Interviewer: The target is a TlpA family protein disulfide reductase from Gammaproteobacteria: MLLAGLLTVAAVAHADTQVLPTSNAELAPLATFEMPAFKGESKHLEDYRGDIVLVDFWASWCSPCRSSFPWMNNMTNKYRDDGFKIVAINLDQDRANALDFLQSLPPEFDVLFNPDGQMPEAFEVIGMPTSFLLDRQGRVRATHIGFHSDQTAAYEQQIQQLIHEDL

The starting design is an 81-residue minibinder: MAESLLPEDVREKIAELRRFYLLWKFSSDEEERRRGKREFYRNALEIFKLAMKYFPDGSLVLRRKRRGGRNDPTFELEALR

Co-folded model of the target and the binder:
């Protein structure tokens, strides 16, 4: 006698605690141009291949972008030894405005500058903050539209899932 | 929100966004489609920047409006919440 278990799928899951499986995930757009860095040498997004990467889009004139920086610092400090990086892509036309923002909210993570907008075009960004969680092979495993403090636990669980995925 | 209630500069930018969307999606020329995509996203971010001036909580996004024809779409800002 087979016991048929009733599998109840909760209609209201937490704000997605799961990442897309690799079979459903696409590679992030290749951005092969070099971007100046806030600290250190210029970089390409490809330079982060092998790490788990949160790619974040922001600008100094984006008031809600300020809300995500403390959380991103906390995540960077918590997971840096696990191969997790944050790459925050700045879209300001006026570099001085970006630097003023960074002075008021010092990042623990990498900041790259992209004033010409090729990165938001490639990632199809129309609002900010917007971020993309990449696995170590550069697949987009999650997308975060806006910054919602009631969803940060779910976002952290996604990061943890990817950290442990290759162990 | 009704389009007549949006500031004129926002309405003008939405109209420009529509033209670039049509170029991106429907031009027979590949280079024109690529330029249309680039200009669409550049203009979308300019609209978002303008929206932050009027609605600084960042709660508005572009939404494609449905009109009679599929080849003549319009866009408006819509509250996310």
């Amino acid at each position: 006698m087979l016991l048929a278990g009733l599998l109840t799928v909760a209609a209201v899951a937490h704000a997605d605690t799961q990442v897309l499986p690799t079979s459903n995930a696409e590679l992030a757009p290749l951005a092969t141009f070099e971007m100046p860095a806030f600290k250190g040498e210029s970089k390409h997004l490809e330079d982060y291949r092998g790490d788990i990467v949160l790619v974040d889009f922001w600008a100094s004139w984006c008031s809600p972008c300020r809300s995500s920086f403390p959380w991103m610092n906390n995540m960077t400090n918590k997971y840096r030894d696990d191969g997790f990086k944050i790459v925050a892509i700045n879209l300001d036309q006026d570099r001085a405005n970006a630097l003023d923002f960074l002075q008021s909210l010092p990042p623990e993570f990498d900041v790259l500058f992209n004033p010409d907008g090729q990165m938001p075009e490639a990632f199809e960004v129309i609002g900010m903050p917007t971020s993309f969680l990449l696995d170590r092979q550069g697949r987009v495993r999650a997308t975060h539209i806006g910054f919602h403090s009631d969803q940060t636990a779910a976002y952290e669980q996604q990061i943890q899932q990817l950290i442990h995925e290759d162990l | 929100m009704a389009e007549s209630l949006l500031p004129e500069d926002v309405r003008e930018k939405i109209a420009e966004l529509r033209r670039f969307y049509l170029l991106w999606k429907f031009s027979s020329d590949e280079e024109e489609r690529r330029r249309g995509k680039r200009e669409f996203y550049r203009n979308a971010l300019e609209i978002f920047k303008l929206a932050m001036k009027y609605f600084p909580d960042g709660s508005l996004v572009l939404r494609r409006k449905r009109r009679g024809g599929r080849n003549d779409p319009t866009f408006e800002l819509e509250a996310l919440r």

Where do they meet?

Designer: The binder's second helix lies across the target's W61, P64 and much of the stretch from P120 to M128, with I145 to H148 nearby. All structures and outcomes here are computed, and none is confirmed by experiment.

Interviewer: The first trial is R38->Q, in that helix. The arginine rests against the target's E121.

Designer: The swap is predicted to be harmless but no gain, so the starting design remains the running best. The pose shifts, yet glutamine still meets E121, suggesting that the positive charge is dispensable.

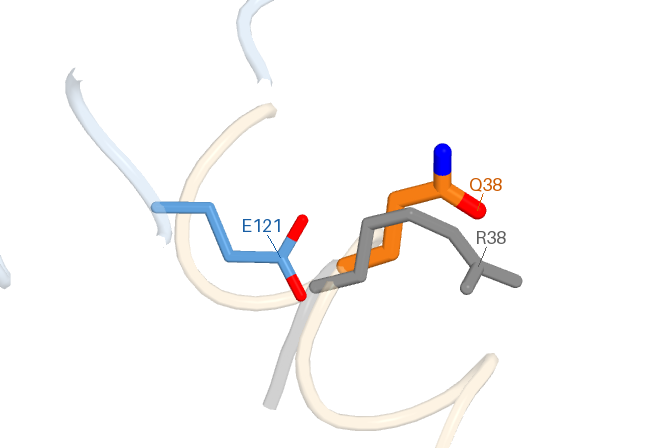
R38->Q beside the target's E121, with the old side chain gray, the new one orange and target residues blue. Only one of the repeated predictions is pictured each time, with dashes for its possible hydrogen bonds; only those that persist from model to model count as bonds in the text.

Interviewer: What about M52->Q, where the same helix touches the target's P64?

Designer: It is predicted to be very helpful and becomes the running best. Glutamine lies against the target's C62 instead. Binder Y41, A44 and L45 leave the target's I126, while Y41 gains V125 and L45 gains L91 and M128. A polar side chain may suit this edge, letting the helix settle differently.

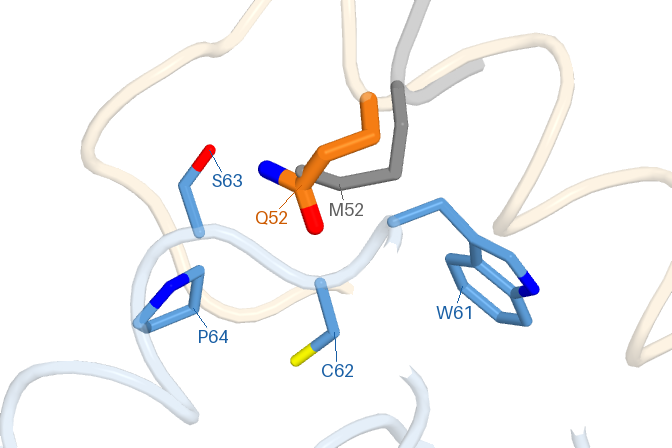
M52->Q with the target's W61, C62, S63 and P64.

Interviewer: L80->A changes a second-strand leucine that grazes the target's I145, G146 and H148.

Designer: The prediction is very harmful. Alanine only brushes H148, and binder Q52 trades the target's C62 for W61 and S63. Such light contacts hardly explain the loss; the leucine may also support the binder's fold.

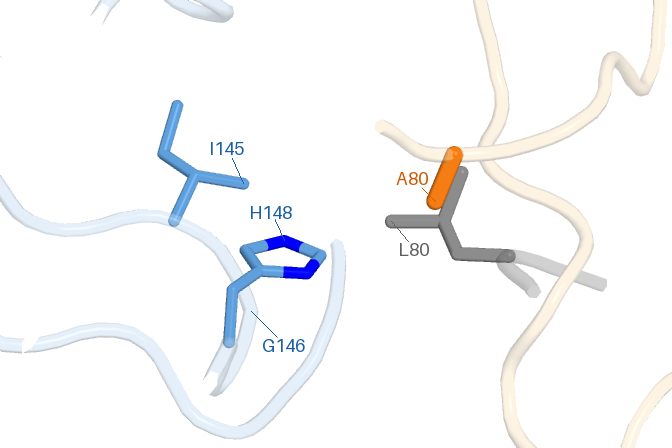
L80->A near the target's I145, G146 and H148.

Interviewer: And K37->Y? This second-helix lysine touches the target's E121 and forms a salt bridge with E124.

Designer: That is predicted to be very harmful, leaving no reliable pose from which to read contacts. Tyrosine cannot form the salt bridge, and its ring may fit poorly between the acidic side chains.

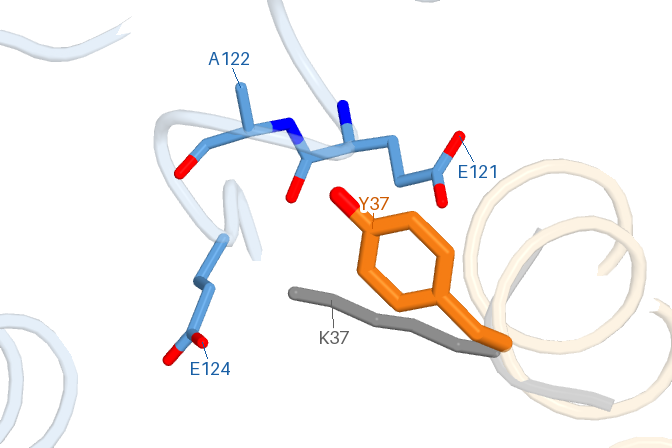
K37->Y laid onto the earlier pose, with the target's E121, A122 and E124.

Interviewer: L45->P replaces a mid-helix leucine nestled against the target's L91, P120 and M128.

Designer: Proline is predicted to be very harmful. It merely skims the target's W61, and binder R38 and Q52 lose contacts too. The swap removes a hydrophobic anchor and probably distorts the helix, since proline lacks a backbone NH.

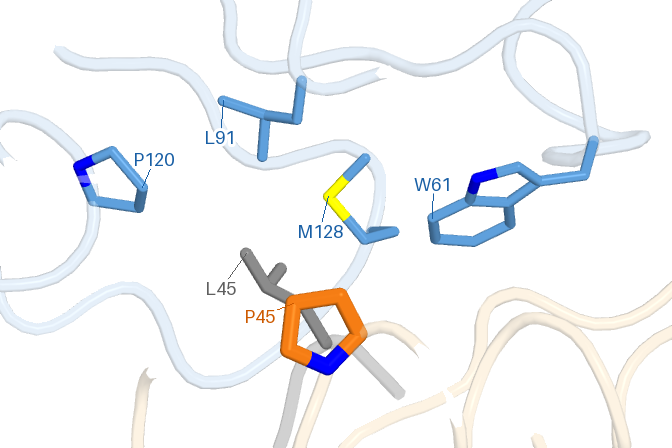
L45->P with the target's W61, L91, P120 and M128.

Interviewer: L80->E returns to the leucine grazing the target's I145, G146 and H148.

Designer: This is predicted to be very harmful. Glutamate hydrogen-bonds to H148, but the pose moves and binder K37 loses its salt bridge. Together with the alanine result, that suggests a need for nonpolar bulk.

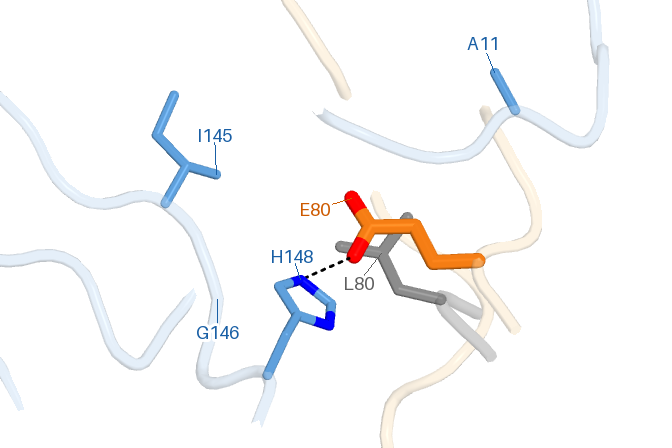
L80->E with the target's A11, I145, G146 and H148.

Interviewer: In the second helix, F48->L changes a ring touching the target's W61, I126, G127 and M128.

Designer: Predicted to be helpful, it joins Q52 in the running best. Leucine keeps all but I126, which binder V61 now touches. Binder W24 also reaches the target's E124, and Q52 reaches W61. The smaller hydrophobic group may let its neighbors sit closer.

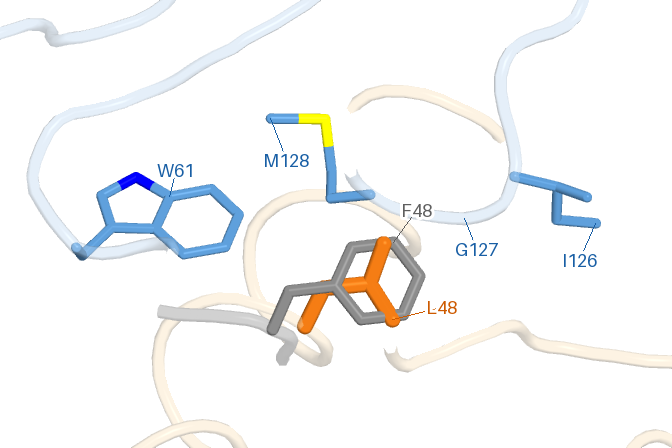
F48->L with the target's W61, I126, G127 and M128.

Interviewer: Y41->W enlarges a ring in that helix lying on the target's E121, E124 and V125.

Designer: Tryptophan is predicted to be harmful. It adds the target's I126, but binder L45 and L48 both lose the target's M128. Its bulk probably pushes those leucines out of place.

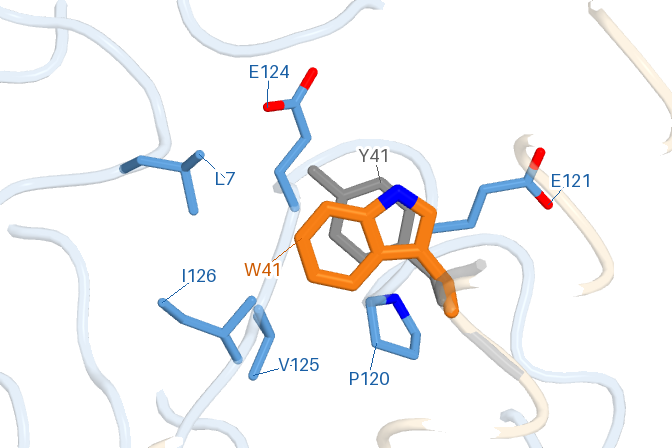
Y41->W with the target's L7, P120, E121, E124, V125 and I126.

Interviewer: What of R64->K, in the first strand, where arginine has no lasting target contact?

Designer: It is predicted to be harmless, and the running best stands. Lysine keeps the charge and likewise stays clear of the target.

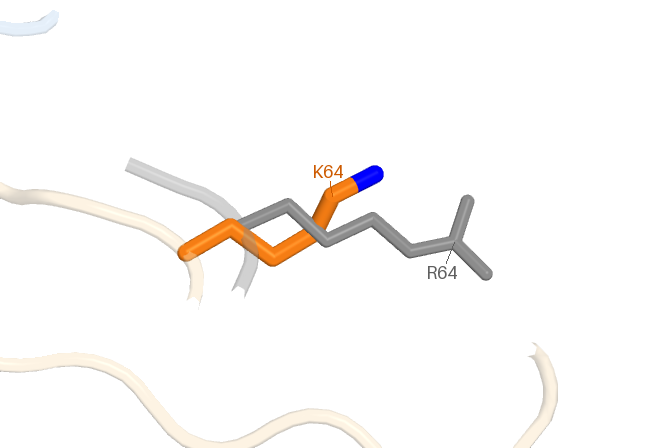
R64->K, with no target residue close enough to draw.

Interviewer: P56->Q alters a loop proline whose backbone hydrogen-bonds to the target's S63.

Designer: The prediction is harmful. That bond survives, but binder W24 loses the target's E124. The local contacts don't explain it; perhaps proline's stiffness holds the loop in shape.

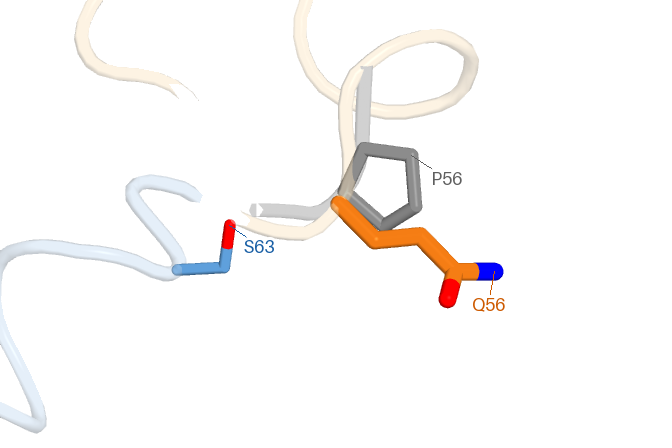
P56->Q beside the target's S63.

Interviewer: E16->G removes a first-helix side chain with no regular target partner.

Designer: Glycine is predicted to be harmless, without improving anything. It makes no contact either, and although binder R81 loses a backbone hydrogen bond to the target's H148, the position seems tolerant.

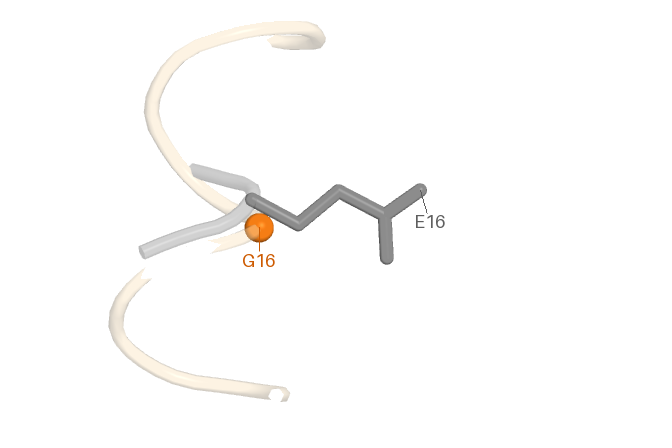
E16->G, with no target residue within drawing range.

Interviewer: How about R34->K, where the second helix just brushes the target's E121?

Designer: Predicted to be harmless, it changes little. Lysine offers the same charge and the same faint touch.

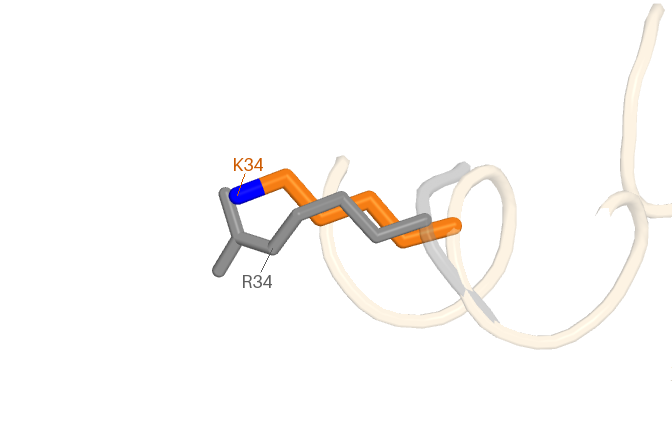
R34->K, shown without target residues because none is close enough.

Interviewer: L80->I acts on the leucine that, in the running best, rests on the target's I145.

Designer: It is predicted to be harmless, with no advantage. Isoleucine leans on the target's H148 instead, and binder V61 loses the target's I126. Unlike alanine or glutamate, it preserves nonpolar bulk, which seems to matter more than the exact partner.

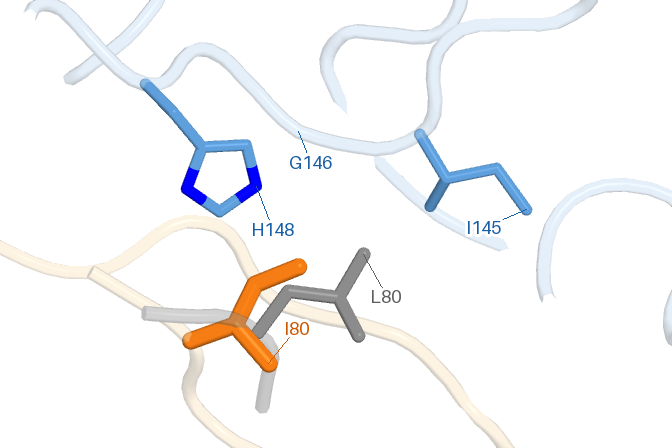
L80->I near the target's I145, G146 and H148.

Interviewer: K65->E reverses the charge of a loop residue with no stable target contact.

Designer: The reversal is predicted to be harmless and isn't kept. Glutamate finds no partner either, which probably explains the tolerance. Binder K37 packs against the target's E124, while V61 slips off I126.

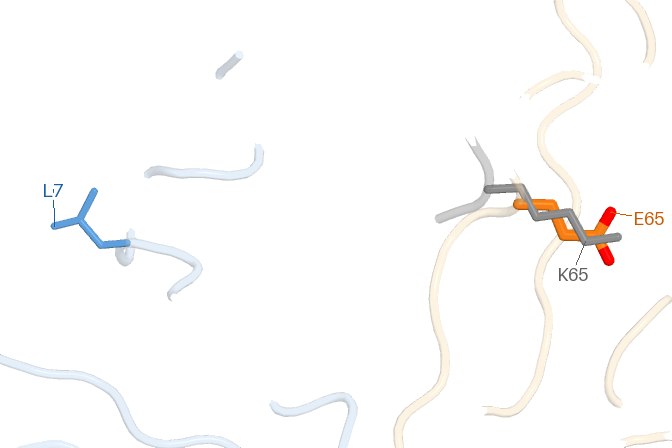
K65->E with the target's L7.

Interviewer: L62->F is in the first strand, where the backbone hydrogen-bonds to the backbone of the target's I126.

Designer: Phenylalanine is predicted to be harmful. It keeps the bond and adds packing on I126, but binder W24 loses the target's E124. The ring may crowd its surroundings, so extra contact needn't mean a better fit.

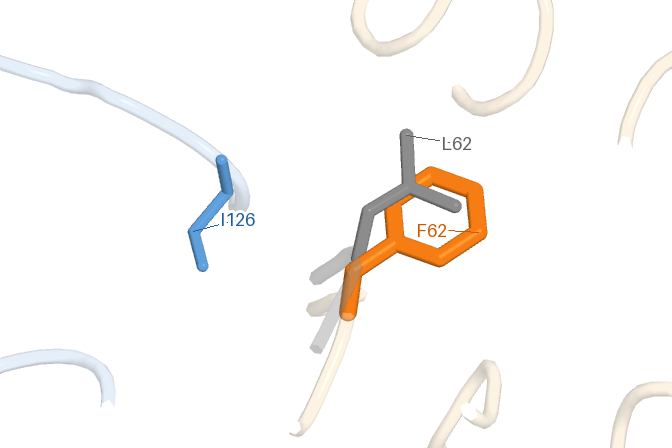
L62->F beside the target's I126.

Interviewer: And E78->K, at a second-strand glutamate with no persistent target contact?

Designer: This is predicted to be harmless, leaving the running best unchanged. Lysine doesn't engage the target either, so charge seems unimportant here.

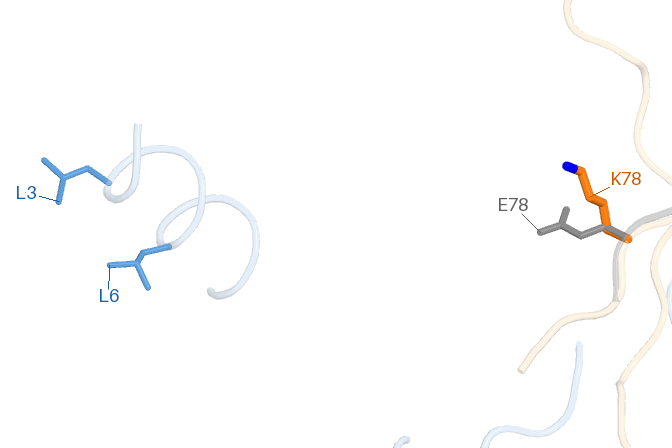
E78->K with the target's L3 and L6.

Interviewer: A79->V changes the neighboring alanine, also without a steady target contact.

Designer: Valine is predicted to be harmless, though no better. It stays off the target, which may be why the added bulk is tolerated, although binder V61 loses the target's I126.

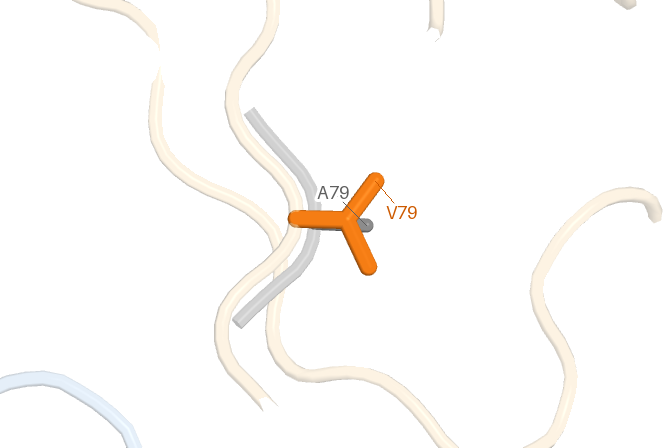
A79->V, with no target residue near enough to show.

Interviewer: Which design comes out best overall?

Designer: The one carrying M52->Q and F48->L. It is predicted to be far better than the start, with a confidently modelled interface: MAESLLPEDVREKIAELRRFYLLWKFSSDEEERRRGKREFYRNALEILKLAQKYFPDGSLVLRRKRRGGRNDPTFELEALR

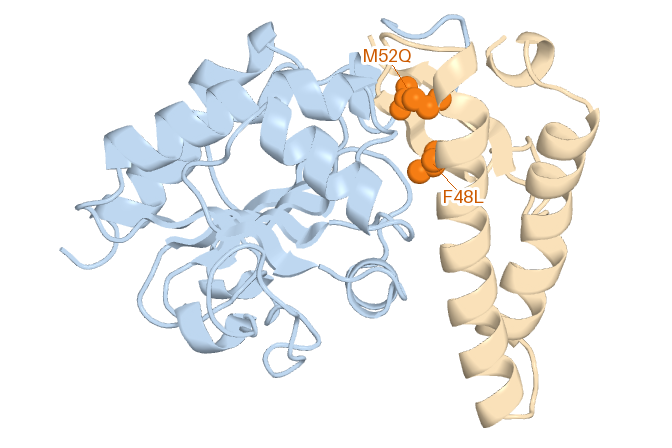
The whole final complex, with the target pale blue, the binder pale orange and the side chains that differ from the start as orange spheres.

Interviewer: So what does this target want from a binder?

Designer: The predictions favor a helix with a leucine center and polar flanks. Binder L45 covers the target's L91, P120 and M128, and L48 covers W61, G127 and M128. On one side, binder Q52 meets the target's W61 and C62 and hydrogen-bonds to S63. On the other, binder K37 forms a salt bridge with the target's E124, and Y41 lies over E121, E124 and V125.

Alongside the helix, binder L60 and L62 pair through their backbones with the target's M128 and I126, while binder V61 packs on I126, G127 and I145. The predictions also favor proline at binder position 56 and leucine or isoleucine at 80. They disfavor tyrosine at 37, tryptophan at 41, proline at 45, phenylalanine at 62, and alanine or glutamate at 80. The swaps tried at positions without steady target contact bring no predicted gain.